# Editing a minibinder against cytochrome P460

Target, bacterial cytochrome P460: MKRRLTLSAAVLGVTTAFAGADQVPYPQGYRNWVHVKSMVIQEGHPLFASFGGIHHIYGNAKAIAGYEAGRFEDGAVIVFDLLEAQADGHALVEGPRKVLGVMHKDARRYAATGGWGFEGFAGGDPKQRVVGENAKTACFDCHASQAGHDYVFSRKRDR

Starting design, a 74-residue minibinder: DDLEKDLKKLKKLMEKLFKAVEKGKDPKKIYKLMDKIEKLLDKIQKKDNSEEIQEIKHWFRFLKAMIENKDKAQ

The two are predicted to dock like this:
Amino acid sequence: MKRRLTLSAAVLGVTTAFAGADQVPYPQGYRNWVHVKSMVIQEGHPLFASFGGIHHIYGNAKAIAGYEAGRFEDGAVIVFDLLEAQADGHALVEGPRKVLGVMHKDARRYAATGGWGFEGFAGGDPKQRVVGENAKTACFDCHASQAGHDYVFSRKRDR
Amino acid sequence: DDLEKDLKKLKKLMEKLFKAVEKGKDPKKIYKLMDKIEKLLDKIQKKDNSEEIQEIKHWFRFLKAMIENKDKAQ
């Protein structure tokens, strides 16, 4: 059984039914957006215990334009969708969602963090926000290393 | 040897952190462990500042914030 909620230190809180005016919106419908890339983190990886599984990056239309331009306009949204990877014979299949990470570009609203709002949703639950007011220390301080790519770690393949 | 050794140590510390959080260990011990991991990540990054290492540090910081948010919420 792999539904440990430890990643979900956030789940400890059930903390956060609250949505403020400056909060990053839940990315409704993101699974219909453009798939940017995927990665499987397997046993042996330093972060396997917490982030092991299959993850996908999705981008809305403005995010896709941003990947192509090297700079993202307001309204660009990038989603990190992490699921458990479950063995099914000689295949790995998607299991339960572990966390949904979101970057939302709004240069005025998120000026303190490079124009990006950052949030995570434990289990992918819109009511279980895990970053809250800590976007700078939790997310942006590391993303600052990617200033040359408008603070985005992921890259989009052309084909 | 040095980088590979550091990465193996990182894996073990991350596993230890995961278990400590899962078991609800004393917050002081969890914070100490997170400090250890952060210092080790800084050391690794000085040797290998690849995008992979930067991403690992990013995800660790995200995890750290989740743990700290729980601690503040009580």

Binder helix 1 lay along the target's G44–A49 stretch. Helix 3 ran from target R155 and F153, past C142, to a largely hydrophobic patch around F51, V99 and V130. All structures and binding outcomes here were predicted computationally, not measured.

## 1. E52Q

The E52Q variant was predicted to be affinity-neutral and was not kept. Binder E52, in helix 3, only grazed target H45, and glutamine made no lasting contact. The salt bridge from binder R61 to target D141 also disappeared, at no apparent cost.

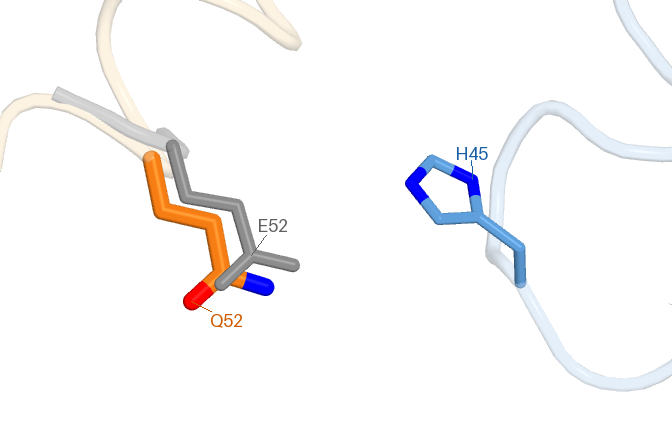
E52Q beside target H45, with the old side chain gray, the new one orange and target residues blue. The close-ups each come from a single predicted structure, whose polar contacts are dashed; a bond that most other predictions lack is treated as absent in the text.

## 2. K11L/F62H

Predicted affinity after K11L/F62H stood below that of the best design so far. K11, in helix 1, had rested on target G44 and P46, and F62, in helix 3, on target F51, V99, G120, V130 and V131. The variant had no reliable pose. A polar imidazole may suit that greasy patch poorly, but neither edit was isolated.

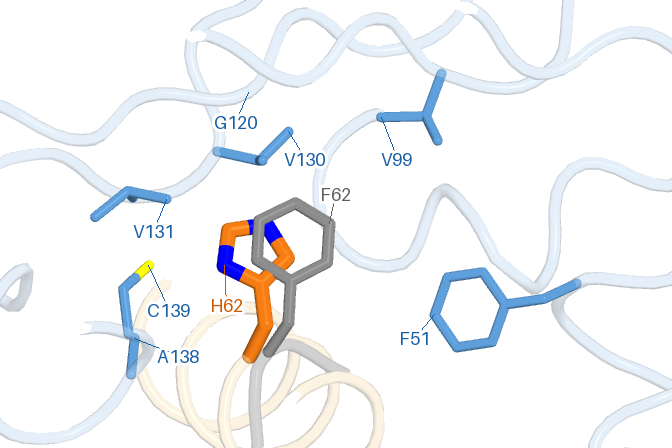
F62H laid onto the earlier pose, with target F51, V99, V130 and V131.

## 3. F62I

With F62I applied, binding was expected to weaken, and no dependable pose emerged. Isoleucine is hydrophobic but shorter and branched, so the patch probably needed the reach and flat face of a phenyl ring.

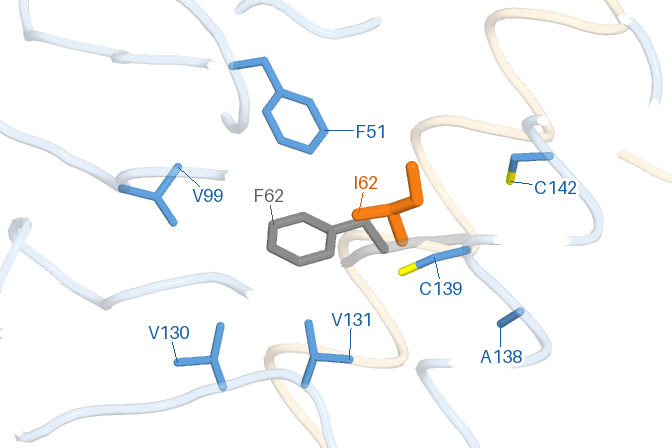
F62I with target F51, V99, V130 and V131.

## 4. I56N/M66W

Modelling I56N/M66W suggested poorer binding. In helix 3, I56 had packed against target H45 and L47, and M66 against target L7 and V130. The variant could not be placed with confidence. Either the polar asparagine or the bulky tryptophan could have been responsible.

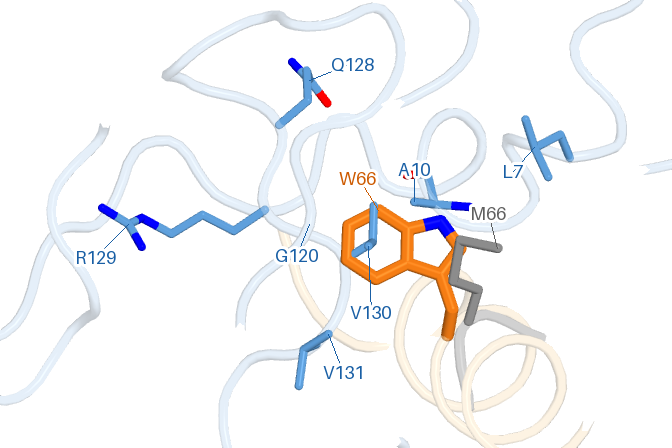
M66W laid onto the earlier pose, near target L7, V130 and V131.

## 5. K70A

K70A seemed inconsequential for predicted binding and was not kept. Near the end of helix 3, lysine had leaned on target L12, whereas alanine just brushed target L5. The lysine's contact appeared dispensable.

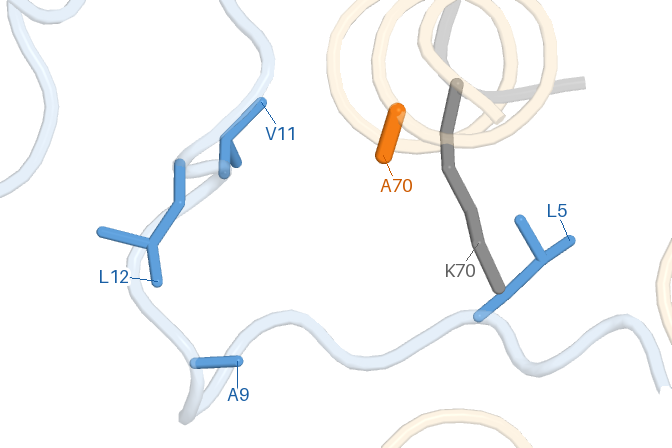
K70A near target L5 and L12.

## 6. H58S

The predicted change in binding for H58S was a large increase, making this the best design so far. In helix 3, histidine had packed against target C142, H143 and F153. Serine kept C142 and F153 and hydrogen-bonded to H143. Binder W59 gained contacts with target I41 and H55, while binder R61 lost its salt bridge to target D141. The smaller side chain may have let the helix seat more closely.

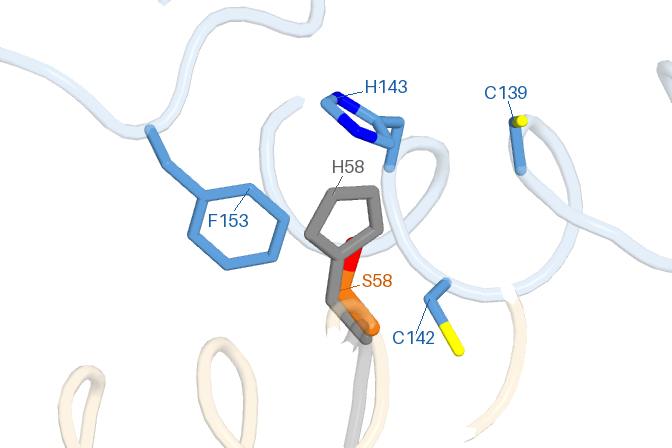
H58S with target C142, H143 and F153.

## 7. R61M

R61M was predicted to enhance affinity and was carried forward with H58S. The helix 3 arginine had hydrogen-bonded to the backbone of target T137 and packed on A138 and C142. Methionine retained only C142, so the contacts did not explain the gain. An uncharged chain may have been easier to bury there.

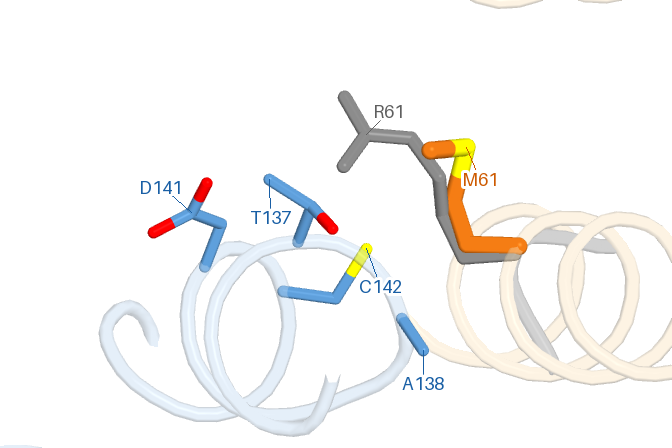
R61M with target T137, A138 and C142.

## 8. M66L

Computed affinity after M66L fell far below that of the best design so far. Both side chains touched target V130, but neighboring binder A65 lost target A138. That was little change for so large a drop; perhaps the branched leucine fitted less well than the slender, flexible methionine.

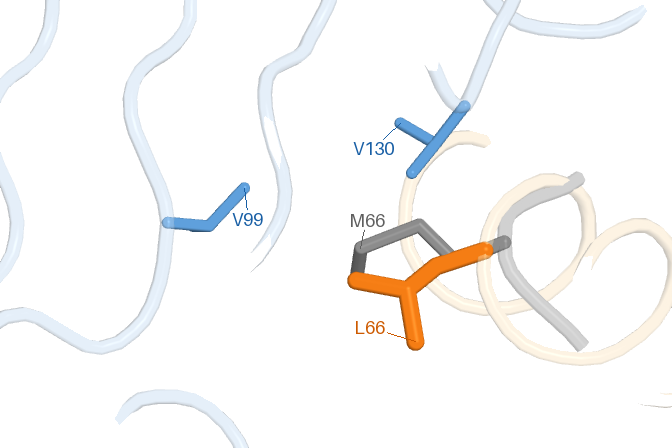
M66L with target V99 and V130.

## 9. I56R

With I56R, binding was expected to weaken greatly. The binder adopted a different pose, and arginine found no stable partner in place of isoleucine's packing on target H45 and L47. A long, charged chain was probably unsuited to this snug contact.

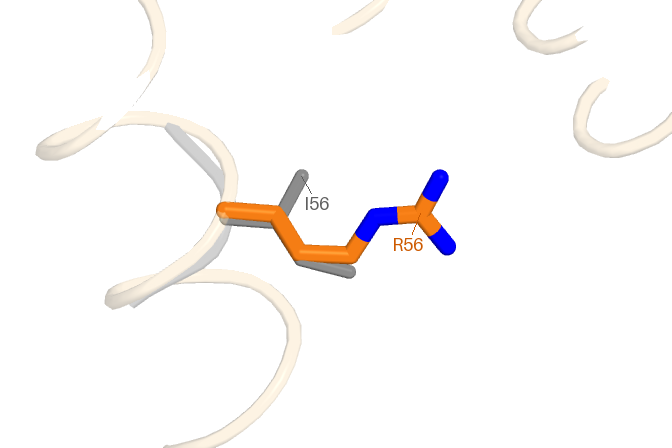
I56R with the old binder laid onto the new pose, where no target residue is close enough to be drawn.

## 10. F62T

Modelling F62T suggested far poorer binding, with no trustworthy pose. Besides covering its hydrophobic patch, binder F62 had by then a backbone-to-backbone hydrogen bond with target A138. Small, polar threonine presumably left the patch unfilled.

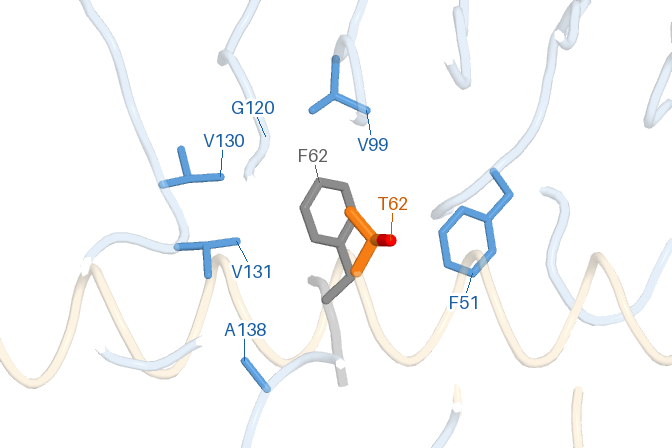
F62T with target F51, V99, V130 and A138.

## 11. K11L/E55D

K11L/E55D appeared strongly unfavorable to predicted binding, and its pose was uncertain. Binder K11 had formed a salt bridge with target E43 and packed on G44 and P46, while E55, in helix 3, lay against target F153. Leucine removed the charge and aspartate shortened the reach, but their effects could not be separated.

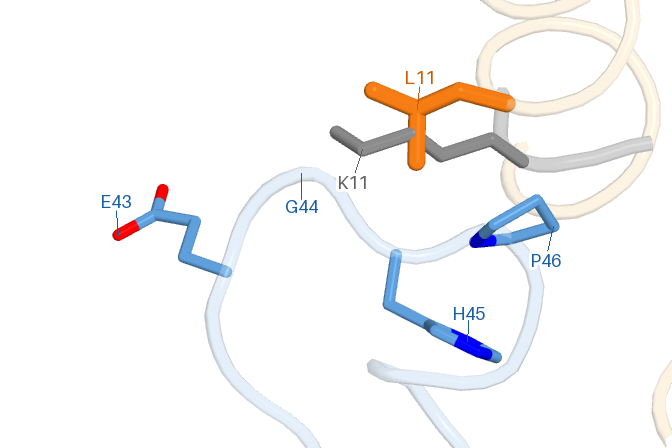
K11L beside target E43, G44 and P46.

## 12. F62Q

For F62Q, the predicted change was a large decrease in binding, again without a settled pose. Glutamine has more reach than threonine, but its polar amide was likely a poor substitute for a ring against target F51, V130 and V131.

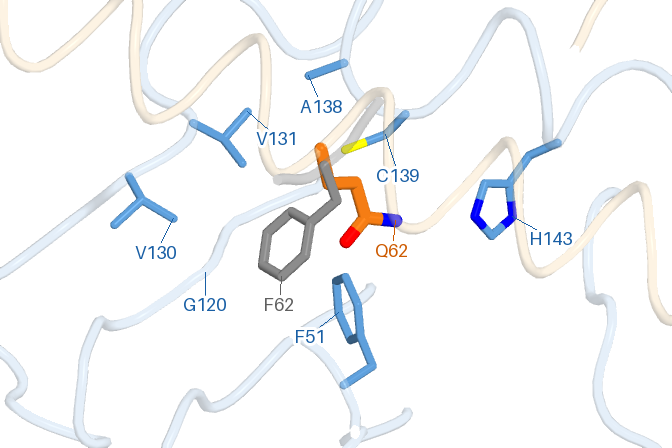
F62Q laid onto the earlier pose, with target F51, V130 and V131.

## 13. F62N/L63A

F62N/L63A was classed by prediction as strongly affinity-reducing, and no reliable pose was found. Binder L63 had packed on target S50 and F51, so both edits withdrew hydrophobic bulk from around F51. Earlier results made the loss of F62 a sufficient explanation, leaving L63's role unresolved.

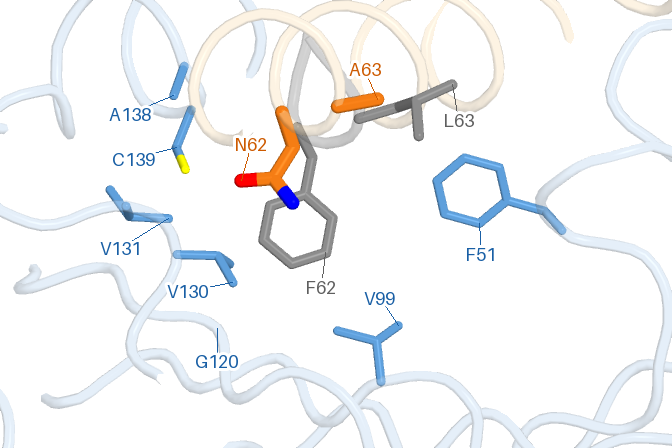
F62N/L63A laid onto the earlier pose, with target F51, V99 and V130.

## 14. M14D

Predicted affinity after M14D rose above that of the best design so far, and the edit joined H58S/R61M. In helix 1, methionine had simply packed on target L47. Aspartate kept that contact and hydrogen-bonded to the backbone of target A49 and S50 and to the S50 side chain. Binder L10 gained target L47, while W59 lost it and L63 lost target S50. A short carboxylate suits exposed backbone amides, which plausibly explained the improvement.

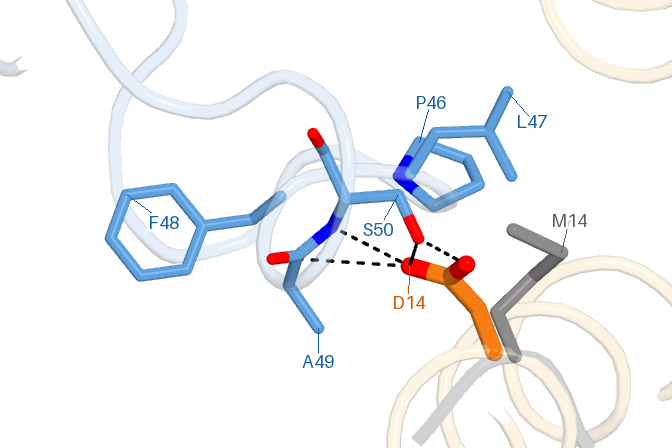
M14D with target L47, A49 and S50.

## 15. D14T/F62S

With D14T/F62S applied, binding was expected to weaken sharply, and the pose was unresolved. The edits removed both the carboxylate facing target A49 and S50 and the ring covering the hydrophobic patch. Since replacing F62 alone had been costly, the result said little about threonine at 14.

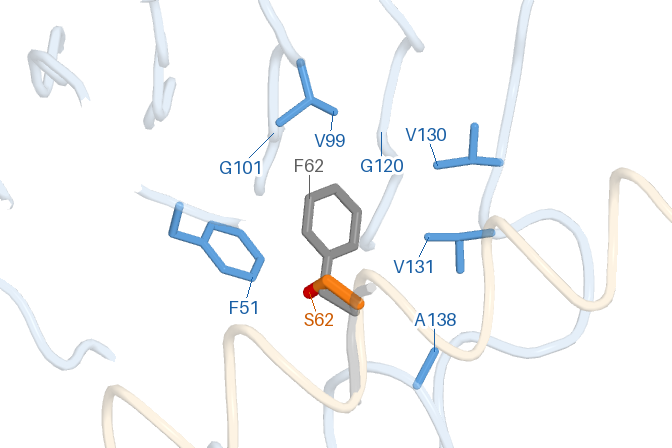
F62S laid onto the earlier pose, with target F51, V99, V130 and V131.

## 16. F18Q/A65V

Modelling F18Q/A65V suggested essentially unchanged binding, and neither edit was kept. In helix 1, Q18 preserved phenylalanine's contact with target A49 and added packing and a hydrogen bond to S50. V65 reached beyond target A138 to V131 and N134, and binder N69 traded packing on target V130 for a hydrogen bond to its backbone. The added contacts brought no net benefit.

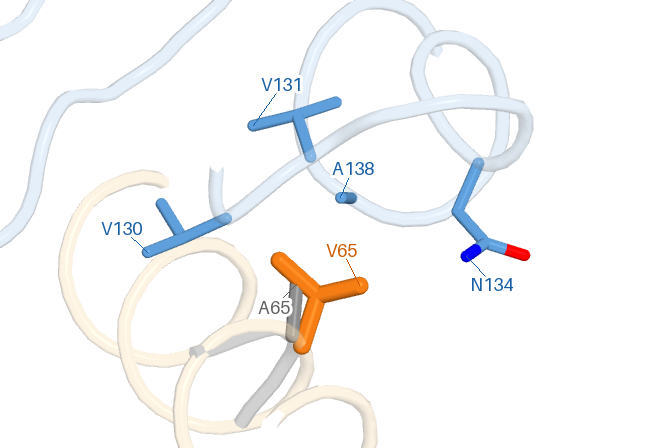
A65V with target V131, N134 and A138.

## 17. F18Y

F18Y appeared to matter little for predicted binding and was set aside. Either ring rested on target A49, and the added hydroxyl found no partner on the target.

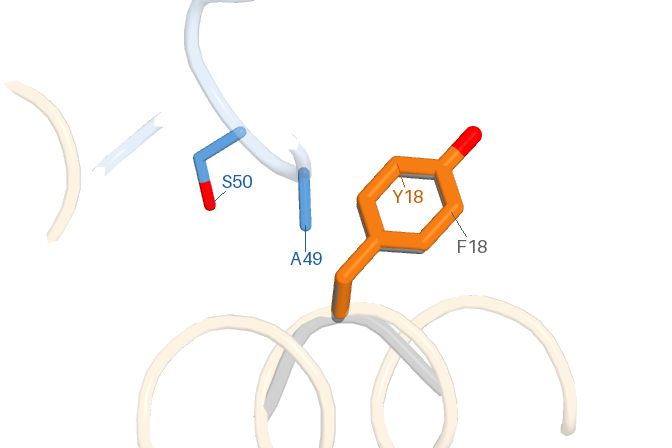
F18Y beside target A49 and S50.

## 18. K11W

No appreciable change in binding was predicted for K11W, which was not kept. Tryptophan held on to target P46 but gave up G44 and the salt bridge to E43. Binder E15 also no longer sat close to the like-charged target E43, which may have offset those losses.

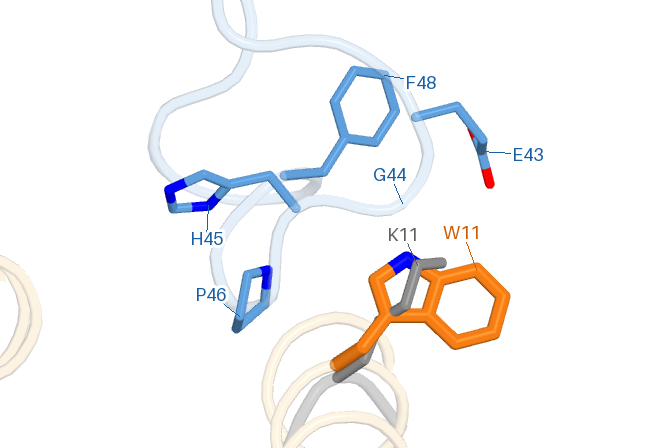
K11W with target E43, G44 and P46.

## 19. K11Y/N69Q

K11Y/N69Q was predicted to enhance affinity and became the best design so far. Tyrosine replaced the salt bridge to target E43 with a hydrogen bond, packed on E43, G44, P46 and F48, and made a backbone-to-backbone hydrogen bond with P46. Q69, late in helix 3, touched target V130 as asparagine had. Binder L63 regained target S50, and binder E15 was no longer near target E43. The contacts pointed toward tyrosine, but neither edit was tested alone.

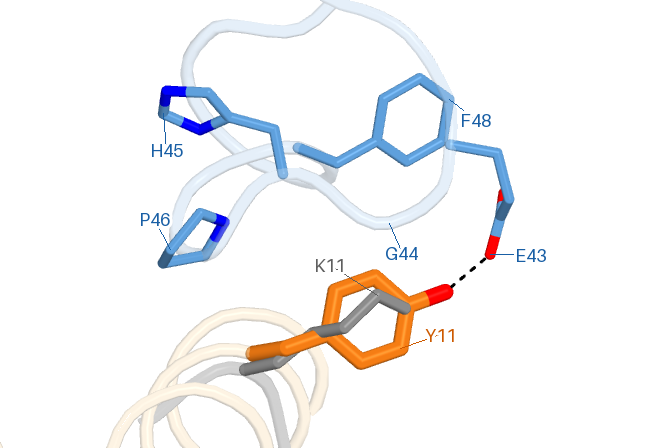
K11Y with target E43, G44, P46 and F48.

## The final design

The overall best carried K11Y/M14D/H58S/R61M/N69Q. It had a confidently modelled interface and was predicted to bind far better than the start.

Final sequence: DDLEKDLKKLYKLDEKLFKAVEKGKDPKKIYKLMDKIEKLLDKIQKKDNSEEIQEIKSWFMFLKAMIEQKDKAQ

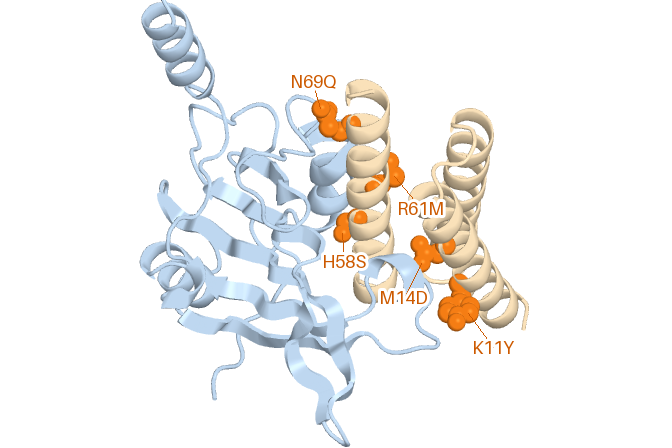
The final complex, with the target pale blue, the binder pale orange and side chains that differ from the start as orange spheres.

## What this target wants

The predictions favored a hydrophobic core on binder helix 3: phenylalanine at 62 against target F51, V99, V130 and V131, isoleucine at 56 against target H45 and L47, and methionine at 66 beside target V130. Binder W59 packed among target I41, H45, F51, H55 and F80, though it was never varied. Facing target C142, small serine was preferred at 58 and uncharged methionine at 61. The hydrogen bond from S58 to target H143 was absent from the final model, so size may have mattered more.

On helix 1, the predictions favored aspartate at 14 to hydrogen-bond with target A49 and S50. Tyrosine at 11 fitted the target's E43–F48 stretch, though its support came only alongside N69Q. Binder positions 18, 52 and 70 tolerated the edits tried.

The predictions argued against arginine at 56, even the conservative leucine at 66, and smaller or more polar side chains at 62, where every variant tried was computed to bind less well.